Designing a minibinder for the tryptophan loop of YtxJ

A tryptophan, flanked by a tyrosine and a cysteine, sits in a loop of the target, the bacillithiol system redox-active protein YtxJ from Chloroflexota. The binder is a 74-residue minibinder, and each round compares a variant with the best design so far, called the incumbent. All structures and binding outcomes here are computer predictions, and none has been measured.

Target sequence: MGALDFENLTELADLDHLFERSREQDVVLFLHDYWCPISSRAYEEMALVEGEIALIDVATGRDLTQTIATRTGVKHESPQVLILRDAQARWVASHGSITQQAVGEAMATP

Starting binder sequence: NHIDKIRIEIGHMPWDPGEKELLYFARVKVFDKYDNTLKIFVVFSENPKISDKQLFEMLMDRAWNEYLRRVLFQ

Folding the sequences together gives this model.
């Protein structure tokens, strides 16, 4: 599953399912702003990351981004990547910190 | 929907607040005749060591290629 296969997340019910799935395996959430150049760079980096990534369009998914911030206690930023484990954010990166290397290393952490 | 107009903005911004490194970009909105946004995309360059003219040309070329991919062929 590569970058060409981002899972576009638009429904709260699907977000709920991903939080529950995080109790079995890590879930990667990518909060992306299609109008933001910094987010566009992060998008190109994330496109090179191996594994399943759920993408949230921050302009149309404000209910999703608010729910993520509330449940994880992580301040919403855009772009932002969160790795969920046991329904909590075990790793977070924002803006220029979102690189293929950083995300790949974080995803490989047991 | 049928494309009525395209708006292109070219500029630069810091990578993060307080950072001196700049990201140069072109961002594109495509509209229908009712002013609904059909597509939004951004292309960028991290290489500021070329002339302003070369930078403009490179960003426009990248924007055109992304337009082809996102609007005309998919």
């Amino acid at each position: 599953m590569g970058a060409l296969d981002f899972e576009n997340l638009t429904e709260l019910a699907d977000l709920d399912h991903l939080f529950e799935r995080s109790r079995e395996q890590d879930v990667v959430l990518f909060l992306h702003d299609y109008w933001c150049p910094i987010s566009s760079r992060a998008y190109e980096e994330m496109a090179l990351v191996e594994g399943e990534i759920a993408l949230i369009d921050v302009a149309t998914g404000r209910d999703l981004t608010q729910t993520i911030a509330t449940r994880t206690g992580v301040k919403h930023e855009s772009p932002q990547v969160l790795i969920l484990r046991d329904a909590q954010a075990r790793w977070v990166a924002s803006h220029g910190s979102i690189t293929q290397q950083a995300v790949g290393e974080a995803m490989a952490t047991p | 929907n049928h494309i009525d107009k395209i708006r292109i903005e070219i500029g630069h911004m810091p990578w993060d607040p307080g950072e001196k490194e700049l990201l140069y970009f072109a961002r594109v909105k495509v509209f229908d005749k009712y002013d609904n946004t059909l597509k939004i995309f951004v292309v960028f360059s991290e290489n500021p060591k070329i002339s302003d003219k070369q930078l403009f040309e490179m960003l426009m070329d990248r924007a055109w290629n992304e337009y082809l991919r996102r609007v005309l062929f998919q």

1. With Glu9Leu, would the binder be expected to hold the target more firmly? No, less firmly. The mutation replaces an acid on the binder's first strand with a hydrophobic side chain. Neither this variant nor the starting design can be placed reliably on the target, so contacts cannot explain the loss.

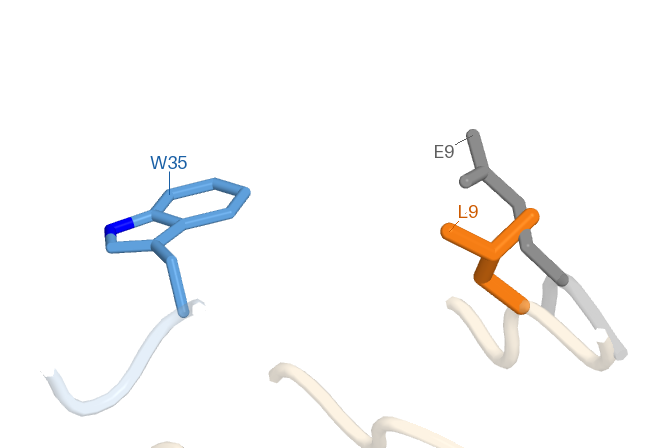
Glu9Leu is shown near target Trp35, with the old side chain gray, the new one orange and target residues blue. Dashes in these pictures mark polar contacts in a single prediction; the description keeps to bonds found in a majority of the models.

2. How should Trp15Thr + Val42Lys rank against the incumbent in predicted binding? Below it. The binder loses a large aromatic ring from a loop and gains a charge on its third strand. This variant's placement is uncertain, but where the complex is well defined, position 42 faces target Trp35, Pro37 and Ser40. Lysine may suit that largely nonpolar patch poorly, though either mutation could be responsible.

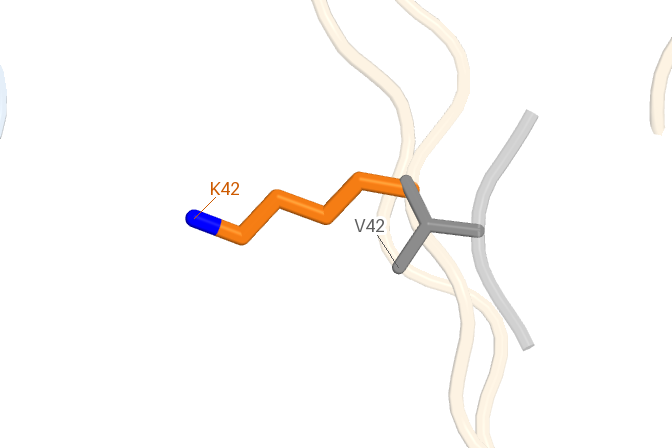
Val42Lys is shown with the old binder laid onto the new pose and no target residue near enough to draw.

3. What does Val42Ile do to the computed binding strength? It decreases it. Isoleucine keeps valine's branched, hydrophobic character and adds one carbon. Shape may therefore matter at this strand position, but no dependable structure of the variant shows how.

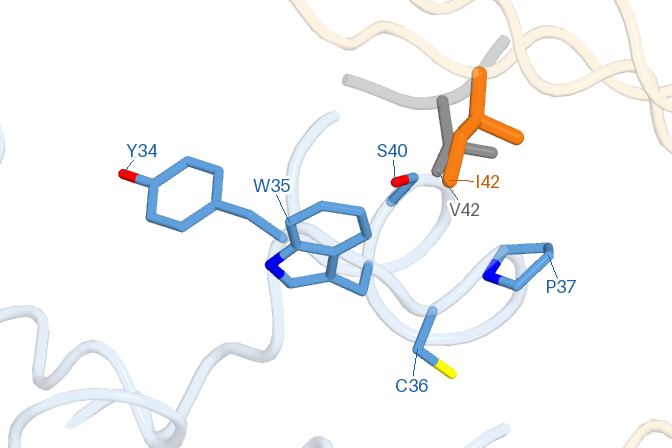
Val42Ile is shown with target Tyr34, Trp35, Cys36, Pro37 and Ser40.

4. Does Glu9Tyr + Phe44Ser help or hurt predicted binding? It hurts. Its own contacts are unresolved, but in a well-defined complex binder position 44, on the third strand, lies against Ser40, Arg41 and Glu44 of a target helix. Serine would probably cover much less of that surface than a phenyl ring does. The loss of Glu9 may also contribute.

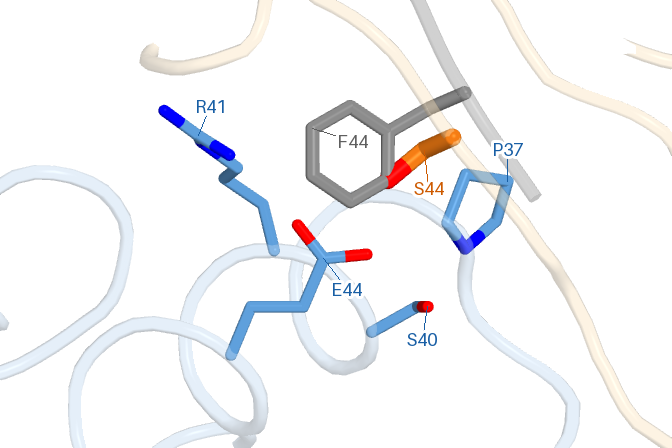
Phe44Ser is shown with target Pro37, Ser40, Arg41 and Glu44.

5. Is it true that Met13Ile would leave modelled binding unaffected? No, it would drop. When the binder can be placed, this first-strand position meets target Pro37 and Ile38. Flexible methionine may fit them better than the shorter, branched isoleucine, although the variant is too poorly placed to confirm this.

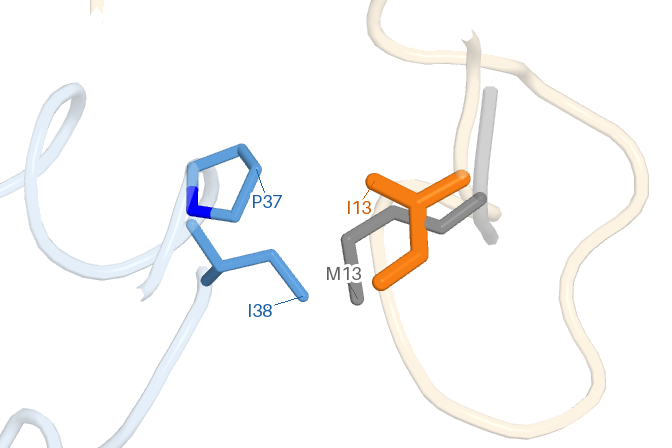
Met13Ile is shown beside target Pro37 and Ile38.

6. Would Arg27Tyr give the binder a firmer predicted hold? No, a looser one. A long, positively charged hydrogen-bond donor on the second strand becomes a stiffer, neutral ring. Arginine's reach or charge may matter, but neither design offers trustworthy contacts to compare.

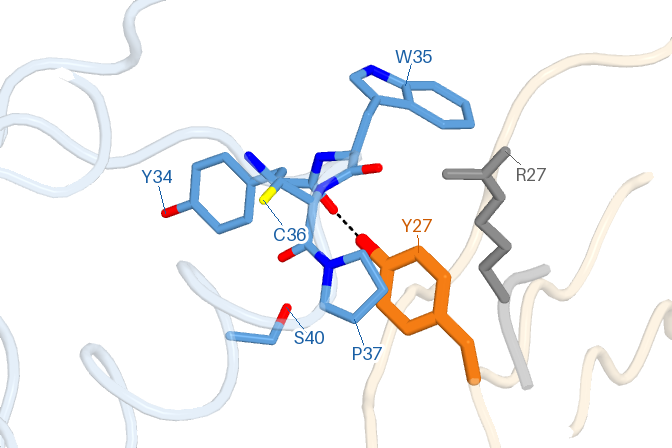
Arg27Tyr is shown with target Tyr34, Trp35, Cys36, Pro37 and Ser40.

7. Where should Lys29Trp + Val42Phe rank in computed binding? About level with the incumbent, which stays. Aromatic rings arrive on the binder's second and third strands, and its placement remains uncertain. Both mutations could be neutral, or one could offset the other, so isoleucine's result in round 3 need not mean that position 42 rejects every larger residue.

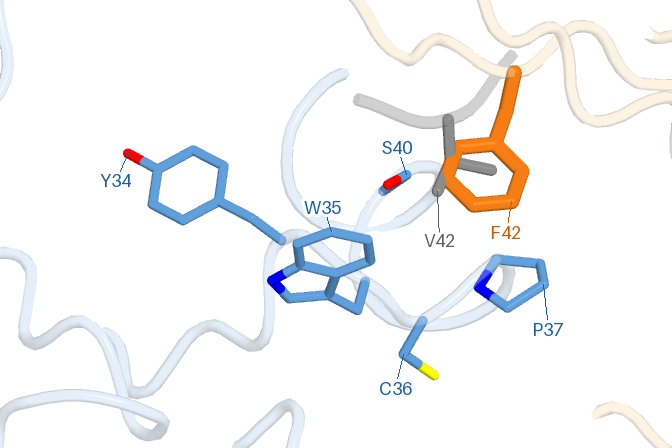
Val42Phe is shown with target Tyr34, Trp35, Cys36, Pro37 and Ser40.

8. What is the impact of Leu23His on predicted binding strength? It falls. In well-defined complexes this second-strand position rests against target Pro37, Ile38 and Arg41. The histidine cannot be located with confidence, but its polar ring plausibly suits proline and isoleucine less well than leucine's hydrocarbon does.

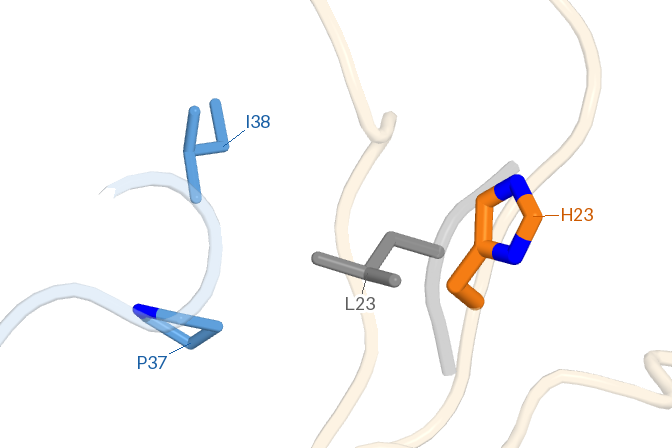
Leu23His is shown beside target Pro37 and Ile38.

9. Is Asp16Leu expected to help or hurt binding? To hurt it. A small, charged residue in a binder loop becomes a larger, nonpolar one. Aspartate often supports turns and accepts hydrogen bonds, so the loop may prefer a polar side chain here. There are no reliable contacts to test that idea.

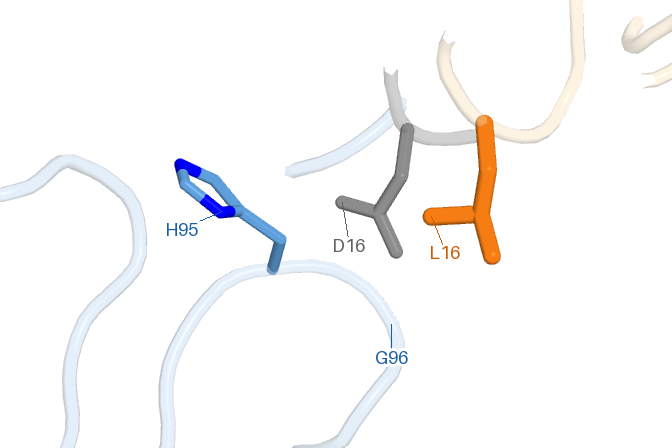
Asp16Leu is shown near target His95 and Gly96.

10. Would Lys29Met leave predicted binding unaffected? Yes, essentially. Methionine keeps a long, flexible chain on the second strand while removing the charge, which suggests that the charge contributes little. The placement is still unresolved, and the starting design remains the incumbent.

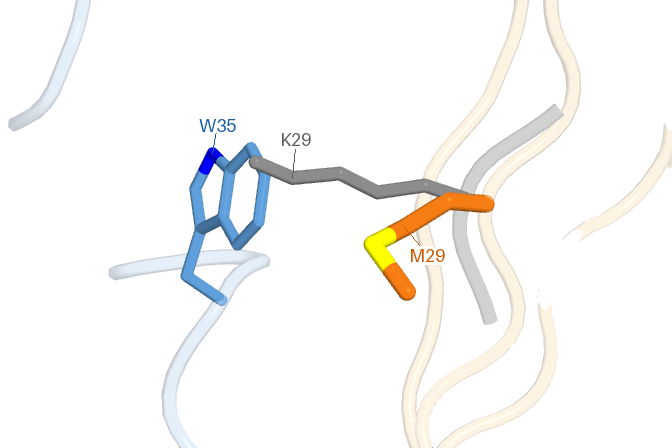
Lys29Met is shown beside target Trp35.

11. With Ile40Leu, would the modelled binder hold on more firmly? Yes, more firmly, and the mutation is carried forward. The Ile40 design has no dependable placement, whereas Leu40, on the third strand, settles against target Tyr34 and Trp35. The two side chains are isomers, so the gain probably comes from shape. Leucine branches farther from the backbone, which may bring its methyl groups onto the aromatic rings.

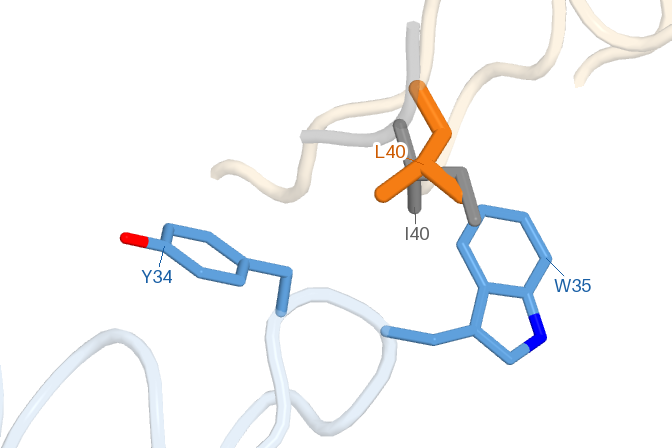
Ile40Leu is shown with target Tyr34 and Trp35.

12. How should Glu9Leu + Arg27Tyr rank against the new incumbent in predicted binding? Far below it. In the incumbent, binder Arg27 lies against target Trp35 and hydrogen-bonds to its backbone, while binder Glu9 only grazes that residue. The variant can no longer be placed reliably. Losing arginine's contacts is a tempting explanation, but each mutation also ranks worse alone, in rounds 1 and 6, so both may contribute.

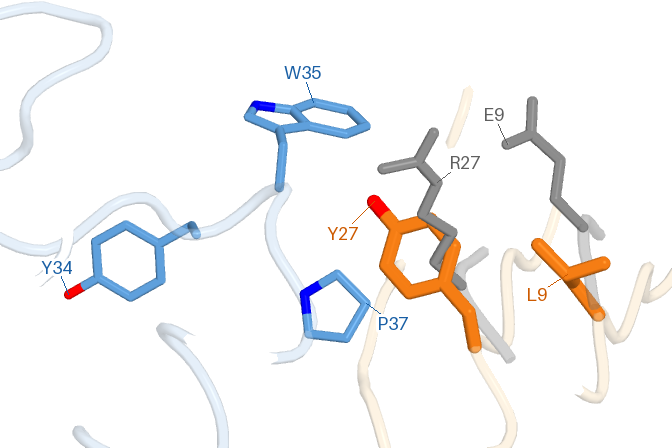
Glu9Leu + Arg27Tyr is shown with target Tyr34, Trp35 and Pro37.

13. What does Glu9Lys + Phe25Val do to computed binding strength? It lowers it sharply, and the complex again becomes ill defined. In the incumbent, Phe25 on the second strand rests on target Pro37. Aromatic rings pair well with proline, and valine may be too short to do the same job. The charge reversal at position 9 comes with it, so the two effects cannot be separated.

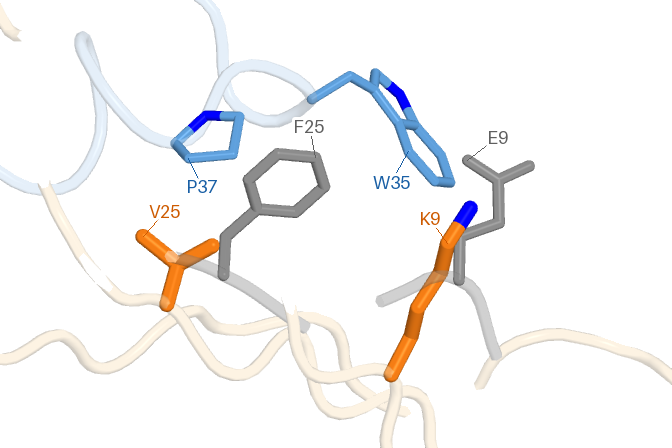
Glu9Lys + Phe25Val is shown with target Trp35 and Pro37.

14. Does Trp15Ile + Asp16Asn help or hurt predicted binding? It helps greatly, and both mutations join Leu40 in the incumbent. Beforehand, binder Trp15 leans on target Arg41, and binder Asp16 only brushes target His95 and Gly96. Afterwards, the backbone of Ile15 hydrogen-bonds to the backbone of Gly96, as does the side chain of Asn16. Glycine leaves its backbone accessible, and asparagine can donate a hydrogen bond where charged aspartate only accepts. The smaller residue at 15 may also let the loop approach, but neither mutation is tested alone.

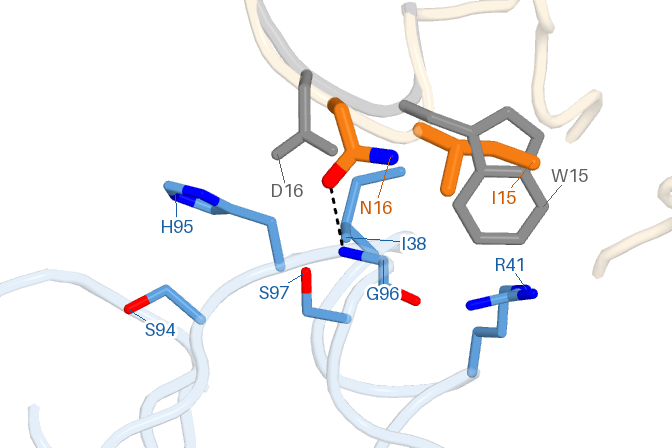
Trp15Ile + Asp16Asn is shown with target Ile38, Arg41, Ser94, His95, Gly96 and Ser97.

15. Is it true that Ile15Phe + Leu23Met would leave modelled binding unchanged? No, it would drop steeply. Binder Phe15 keeps the backbone hydrogen bond to target Gly96 and adds contact with target Arg41. Binder Met23 meets target Pro37, Ile38 and Arg41, just as leucine does. The contacts therefore do not explain the loss. A ring at 15 might strain the loop, or methionine might fit less snugly at 23.

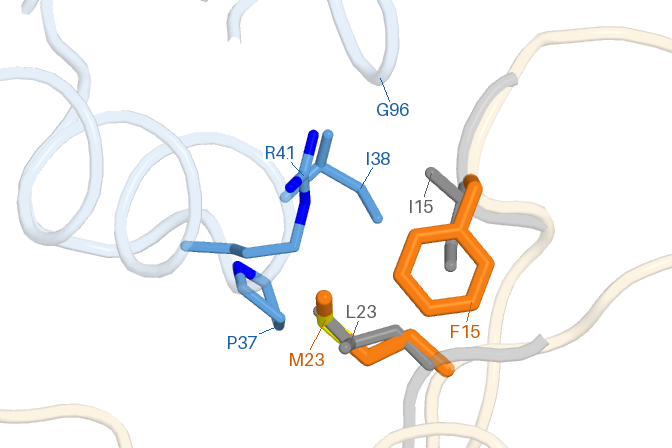
Ile15Phe + Leu23Met is shown with target Pro37, Ile38, Arg41 and Gly96.

16. Would Val28Gly be expected to make the binder hold the target more firmly? Yes, and it is kept. Valine and glycine alike make only glancing contact with target Trp35, so direct contacts do not account for the gain. Glycine may let the second strand flex, helping its neighbours Arg27 and Lys29 settle against the tryptophan.

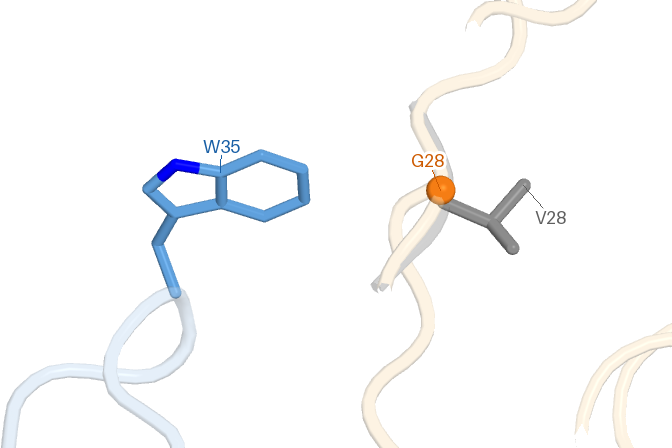
Val28Gly is shown near target Trp35.

The best design overall carries Trp15Ile + Asp16Asn + Val28Gly + Ile40Leu. It ranks far above the start in predicted binding, and its interface is modelled with confidence.

Final binder sequence: NHIDKIRIEIGHMPINPGEKELLYFARGKVFDKYDNTLKLFVVFSENPKISDKQLFEMLMDRAWNEYLRRVLFQ

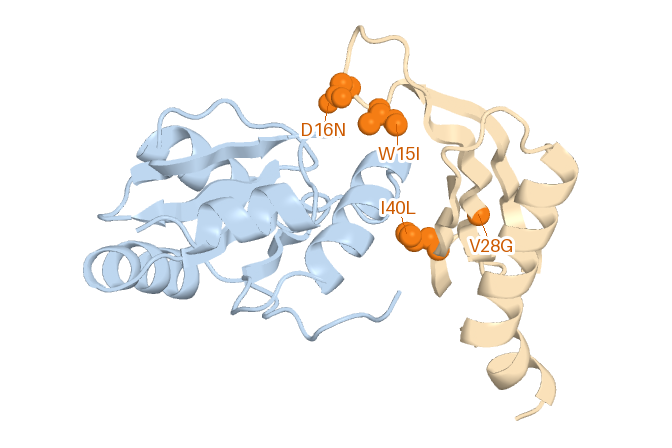
The whole final complex is shown with the target pale blue, the binder pale orange and the side chains that differ from the start as orange spheres.

The predictions favor a binder whose strands gather around target Trp35 and Pro37. At the tryptophan, they prefer leucine at binder position 40, which also reaches target Tyr34, and arginine at 27, which combines packing with a hydrogen bond to the backbone. Lysine at 29 also lies against Trp35, though methionine does about as well in the starting design, and glycine outranks valine at 28.

Around target Pro37 and its helix, the favored binder side chains are hydrophobic: Met13, Leu23, Phe25, Val42 and Phe44. Binder Glu46 adds a salt bridge to target Arg41, though its value is untested. At the target's His95 and Gly96 loop, the predictions favor Ile15 together with Asn16. In the final model Asn16 supplies the hydrogen bond to Gly96, while binder Pro17 rests on His95.

Taken singly, the predictions argue against leucine at 9 or 16, isoleucine at 13, 40 or 42, histidine at 23 and tyrosine at 27. Paired mutations suggest, less certainly, avoiding an aromatic ring at 15, methionine at 23, a charge at 42 and small replacements for the phenylalanines at 25 and 44.